Mutating a minibinder against a bacterial winged helix-turn-helix regulator

The target is a bacterial winged helix-turn-helix transcriptional regulator.

Target sequence: MKKQNEIEKALGLDLCPIRTILAQISDKWTLLVIIILGDEELRFAHIAKKIPDISQRMLTQTLRKLERDGLVLRKVTPTVPPRVDYKITTLGKSLFEPLNSMSKWAQDNQAEILASRSKFDQEAEKLKNA

Starting binder: HDEEDEEETEELEREYRRLKREVAERLSPKRREWFEALSGFQDLLREALAASGGSPEEVREYLRFQIDTLRILLRIFRN

The predicted pose of the binder on its target:
């Protein structure tokens, strides 16, 4: 028998865009960058100045990941030297309502889910002792 | 010892809630929307960690990570 994880890896499921996006948006640096951007279009240097704790390498990696997933647009204006600006895309903005809804659903239903688990576990214990 | 673990977690939760309110008060309405969505999702992940067998210490480590992030935000968005 193959382990379930080995099967998922063979099918490329460990690279699933949904899993990757969710992991990225839980990252500290991603959260800070998104909040700083808000509805604005900002240069790299401006973002870096607002987060003195982030290295230039880490900020570049964070923005590159967001750009790769289509959550941030990197806009190059061909001046001399080139001007590079970043902004949250329509796709990026569309993500936050589902996140709020999921969190609210979990919060609103936590007590019912816990009660269901308790009832199920109690019934399983009775069958085990029968 | 279980009482020490519970007290430490309660202290971290109080600090987290305090900082979260303070950050939200400093942000523009649009940035606050983003902040609440992202922090709410992080809260969900922390709850999932606890539910999936994460130890109390692992949950506290995640809370400390969240608190550190909020302290950085407070430095960025000064009064």
């Amino acid at each position: 028998m193959k382990k379930q994880n080995e099967i998922e890896k063979a099918l490329g499921l460990d690279l699933c865009p949904i899993r990757t996006i969710l992991a990225q948006i839980s990252d500290k640096w991603t959260l800070l960058v998104i909040i700083i951007l808000g509805d604005e279009e900002l240069r790299f240097a401006h973002i870096a100045k607002k987060i003195p704790d982030i290295s230039q390498r880490m900020l570049t990696q964070t923005l590159r990941k967001l750009e790769r997933d289509g959550l941030v647009l990197r806009k190059v204006t061909p001046t001399v030297p080139p001007r590079v600006d970043y902004k949250i895309t329509t796709l990026g903005k569309s993500l936050f309502e589902p996140l709020n809804s999921m969190s609210k659903w979990a919060q609103d239903n936590q007590a019912e889910i816990l009660a269901s688990r308790s009832k199920f576990d109690q019934e399983a214990e009775k069958l085990k002792n029968a | 010892h279980d009482e020490e673990d519970e007290e430490e977690t309660e202290e971290l939760e109080r600090e987290y809630r305090r900082l979260k309110r303070e950050v939200a008060e400093r942000l523009s309405p649009k940035r606050r929307e983003w902040f609440e969505a992202l922090s709410g999702f992080q809260d969900l992940l922390r709850e999932a960690l606890a539910a999936s067998g994460g130890s109390p210490e692992e949950v506290r480590e995640y809370l400390r990570f969240q608190i550190d992030t909020l302290r950085i935000l407070l430095r960025i968005f000064r009064n």

All structures and outcomes here come from computation, and none has been measured in an experiment.

How does R31F affect the binder's recognition of the target? Prediction: recognition suffers badly. In the binder's second helix, R31 hydrogen-bonds to the backbone of target I35 and I36 and forms a salt bridge with target E40. Phenylalanine can do neither, which probably explains why the mutant has no reliable placement. The starting design remains the baseline.

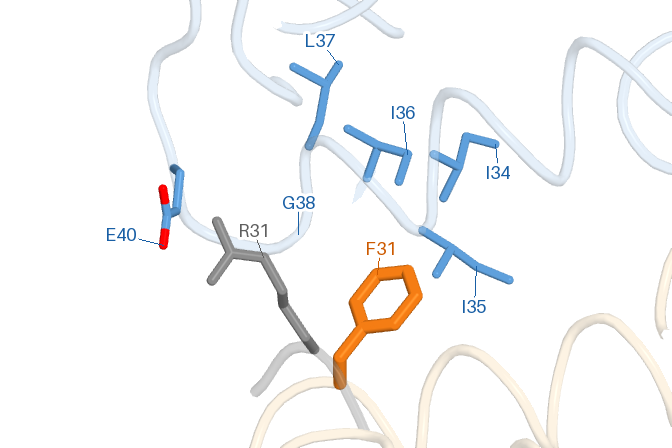
R31F near target I35, I36 and E40, with the old side chain gray, the new one orange and target residues blue. Here and below, any dashes link polar atoms that lie close in one sampled model; only those that persist from model to model count as bonds in the text.

If the binder carried W34D+L73Y, would binding get stronger? Prediction: no, it would weaken sharply. Binder W34 lies against target I34, I88, K93 and F96, while L73, in the third helix, meets target L32 and I35. The mutant cannot be docked with confidence. Either a charge on a largely oily patch or a bulky tyrosine could be responsible, and both are dropped.

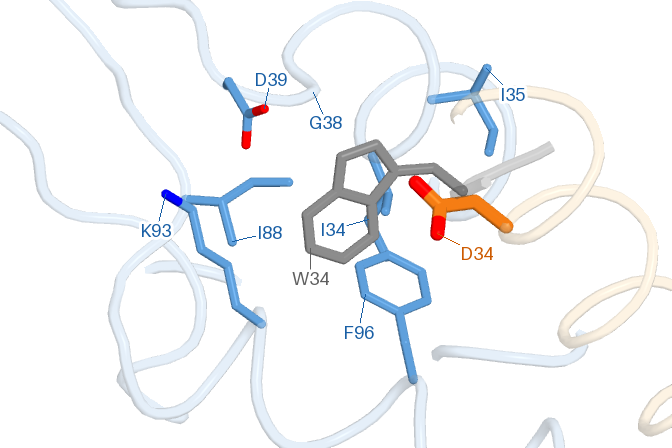
W34D beside target I34, I88, K93 and F96.

Is the K30V variant an improvement? Prediction: yes, binding improves. Both side chains touch target D39 from the second helix. Elsewhere, binder W34, L38 and I72 gain contacts with target G38, I25 and P52 respectively, while binder R75 loses its salt bridge to target D53. The compact valine may let the binder settle more snugly. K30V joins the baseline.

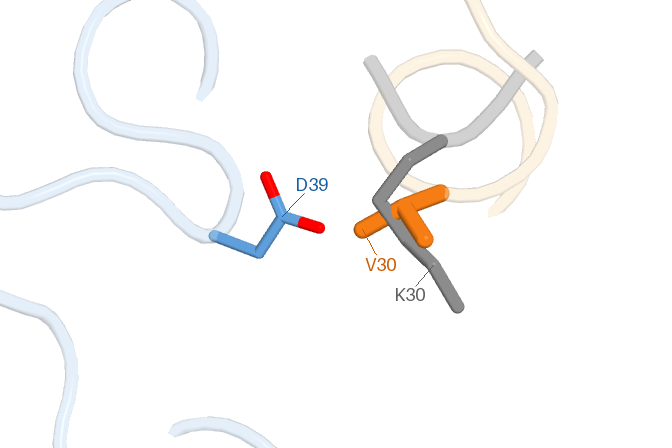
K30V next to target D39.

Does A37P+L44A impair binding? Prediction: yes, binding is impaired. Proline keeps binder A37's contacts with target F96 and N100 and adds L99, but it tends to distort helices. Further along the second helix, alanine loses binder L44's contact with target M102. Either could account for the decline, and neither is kept.

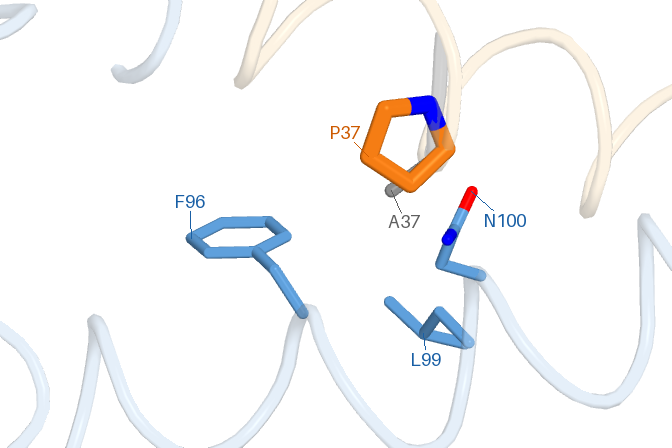
A37P facing target F96, L99 and N100.

Should I worry that L44Y+L45M might wreck binding? Prediction: no, it seems to leave binding alone. The tyrosine trades target M102 for A106, and the methionine only grazes target S26, which binder L45 rested against. This stretch appears to tolerate some rearrangement, and the baseline stands.

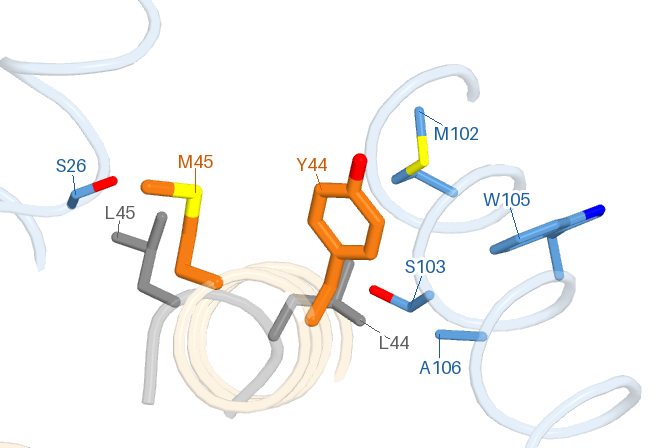
L44Y+L45M near target S26, M102 and A106.

What does E36D do to recognition of the target? Prediction: it looks essentially the same. Either acid at this second-helix position merely brushes target N100, so shortening the side chain probably has little to disturb. The mutation is not kept.

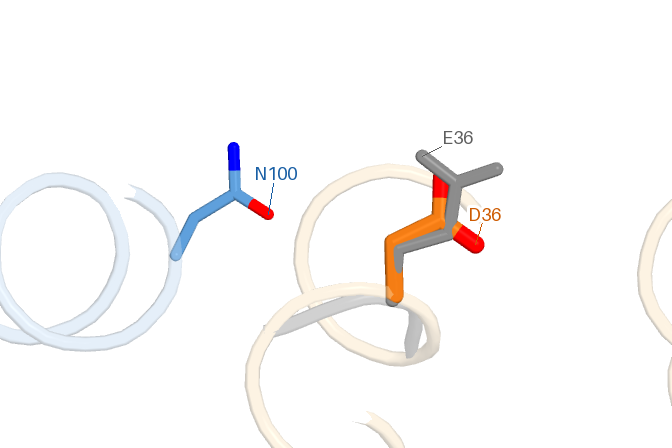
E36D beside target N100.

Would the binder hold more tightly with I76F? Prediction: no, it would weaken instead. Near the end of the third helix, I76 contacts target I36 and K50. Phenylalanine keeps K50 and reaches I51 and P52 but leaves I36, and binder L38 loses target F96. The larger ring may shift the binder off its hydrophobic footing, so isoleucine stays.

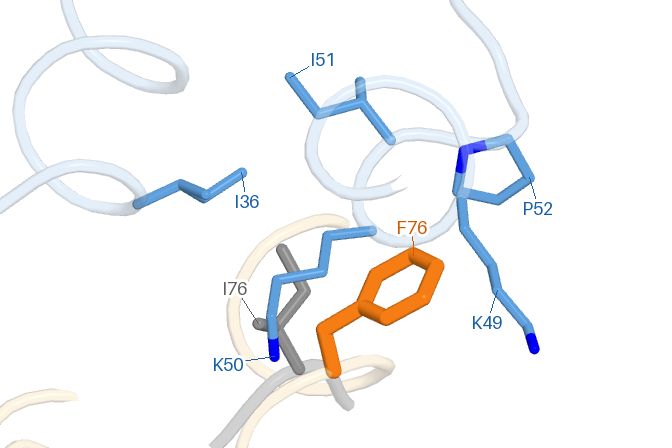
I76F among target I36, K50, I51 and P52.

Does L38D represent an improvement in binding? Prediction: no, a large regression. From the second helix, binder L38 nestles among target I25, L31, I34 and F96. With aspartate, no dependable complex emerges, probably because burying a charge among these nonpolar side chains is costly. Leucine stays.

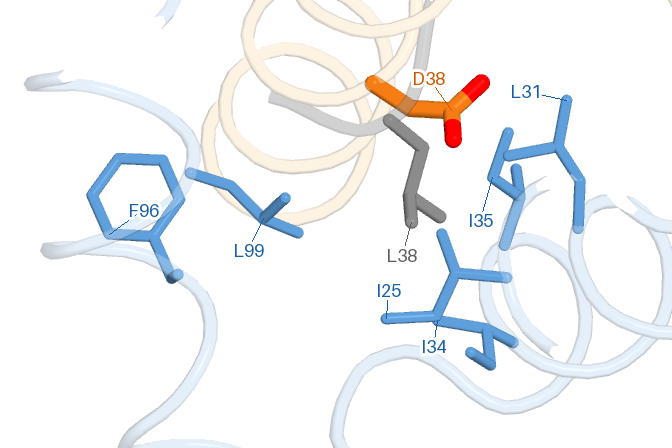
L38D amid target I25, L31, I34 and F96.

Is binding impaired by E47D? Prediction: no, it is left intact. Neither acid at this second-helix position makes lasting contact with the target. Binder L38 loses its contact with target I25 at no evident cost, and the baseline is unchanged.

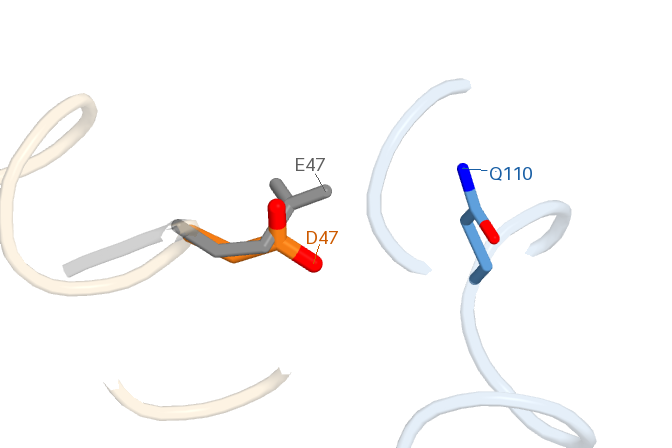
E47D with target Q110.

Is there reason to fear that G40N harms binding? Prediction: no, binding seems unaffected. Binder G40, in the second helix, has a backbone hydrogen bond with target S103, whereas asparagine only skims that serine. The bond appears dispensable, but the mutation brings no gain and is set aside.

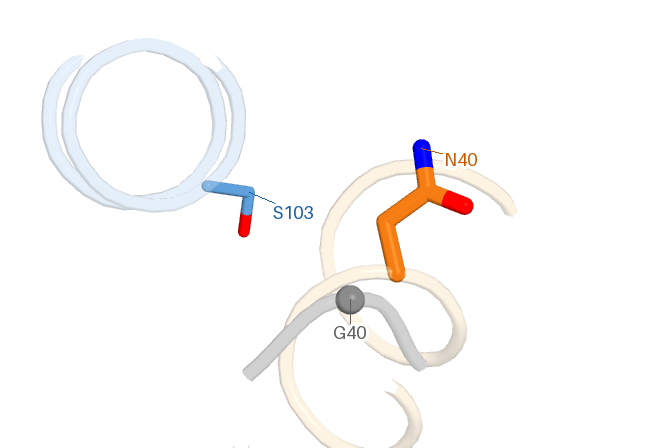
G40N next to target S103.

How well does the binder recognise the target with W34Q? Prediction: recognition improves. Glutamine gives up tryptophan's contacts with target I88 and K93, stays against G38 and F96, and adds a hydrogen bond to the backbone of target G38. Binder R75 also regains its salt bridge with target D53. A neutral amide may suit this meeting of an exposed loop backbone and a hydrophobic patch. The earlier aspartate came with L73Y, so it offers no clean comparison. W34Q enters the baseline.

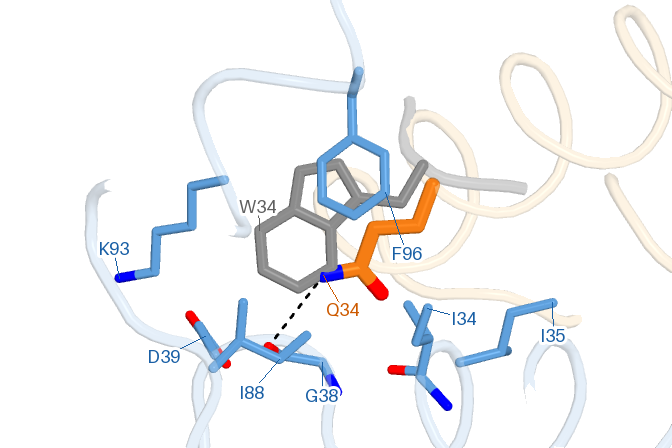
W34Q near target G38, I88, K93 and F96.

Would adding F65Y strengthen binding? Prediction: no, it would stay about the same. In the third helix, tyrosine keeps phenylalanine's contact with target K28 and adds hydrogen bonds to target D27 and the K28 backbone. These may do little more than replace bonds to water. Phenylalanine is retained.

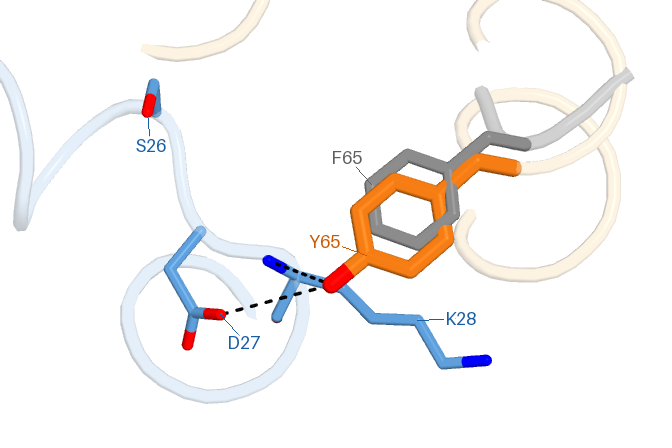
F65Y beside target D27 and K28.

Does the F41L+L45Q variant bind better? Prediction: yes, an improvement. In the second helix, binder F41 meets target L22, L99 and M102, while leucine turns toward L22, I25 and S26. Binder L45 by now hardly reaches target S26, but glutamine hydrogen-bonds to it. Binder E33 also gains contacts with target F96 and N100. A better nonpolar fit, a polar partner for the serine, or both may be responsible. The pair is carried into the baseline.

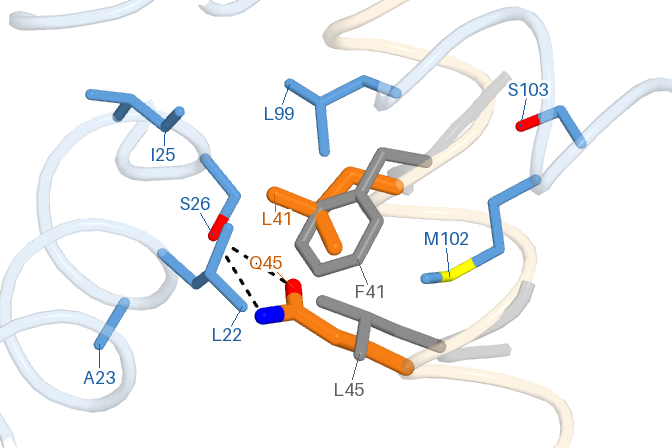
F41L+L45Q around target L22, I25, S26, L99 and M102.

Does I72H get in the way of binding? Prediction: no, binding is preserved at about the same level. Binder I72, in the third helix, rests on target L32. Histidine keeps that contact, reaches target W29 and hydrogen-bonds to target K28 and D53, while binder T69 shifts from target L32 to K28. The cost of shedding water from a polar ring may cancel the gains. Isoleucine stays.

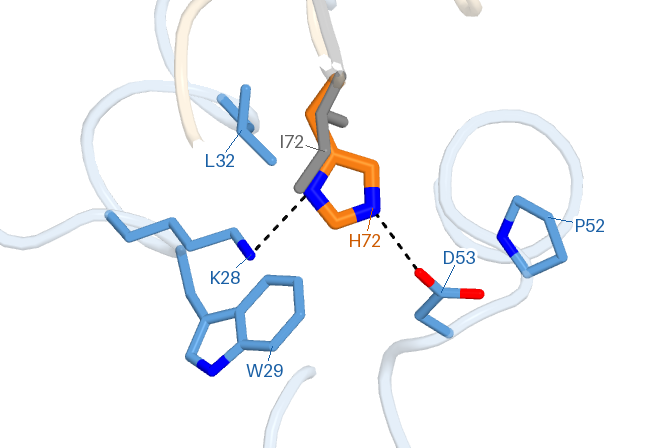
I72H among target K28, W29, L32 and D53.

Should I be concerned about V30K? Prediction: yes, binding worsens. Valine now touches target G38 and D39, while the restored lysine touches only D39, and binder Q34 loses contact with target I34. Lysine might look like the natural partner for an aspartate, but it shows no salt bridge here. Close fit seems to matter more than charge, and valine stays.

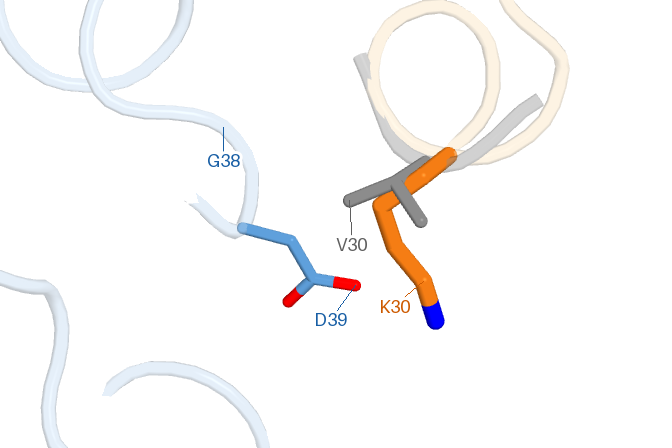
V30K beside target G38 and D39.

What effect does A37V have on recognition? Prediction: recognition suffers. Binder A37 sits against target F96 and L99, with a backbone hydrogen bond to target N100. Valine touches the same residues but loses that bond, and binder E33 loses its contacts with target F96 and N100. The branched side chain probably crowds a tight spot, a reading that also fits the earlier proline design. Alanine stays.

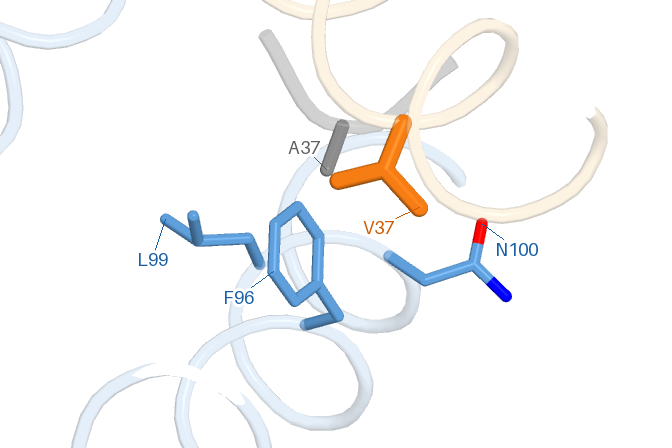
A37V against target F96, L99 and N100.

The best design carries K30V+W34Q+F41L+L45Q. It has a confidently modelled interface and is predicted to bind far better than the starting binder.

Final sequence: HDEEDEEETEELEREYRRLKREVAERLSPVRREQFEALSGLQDLQREALAASGGSPEEVREYLRFQIDTLRILLRIFRN

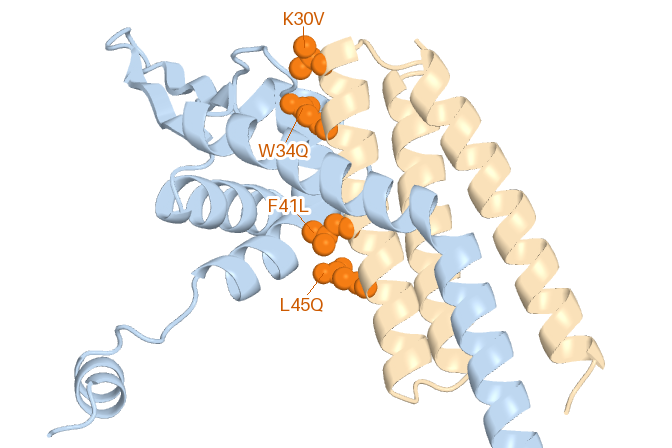
The final complex, with the target pale blue, the binder pale orange and side chains that differ from the start as orange spheres.

For this target, the predictions favor a nonpolar center with well-placed polar groups around it. Binder position 38 wants a hydrophobic side chain such as leucine among target I25, L31, I34 and F96. Position 31 wants arginine to engage target E40 and the backbone of I35 and I36. Along the target's G38 and D39 loop, valine is favored at binder position 30 and glutamine at 34. Leucine at 41 and glutamine at 45 are favored as a pair around target L22, I25 and S26. Position 37 does best with a small alanine, and 76 with isoleucine against target I36.

The predictions argue against a charge at binder position 38, phenylalanine at 31 or 76, lysine at 30 and extra bulk at 37, as well as the pairs W34D+L73Y and A37P+L44A. Positions 36, 40 and 47 tolerate the substitutions tried, and added hydrogen bonds at 65 and 72 bring no predicted gain.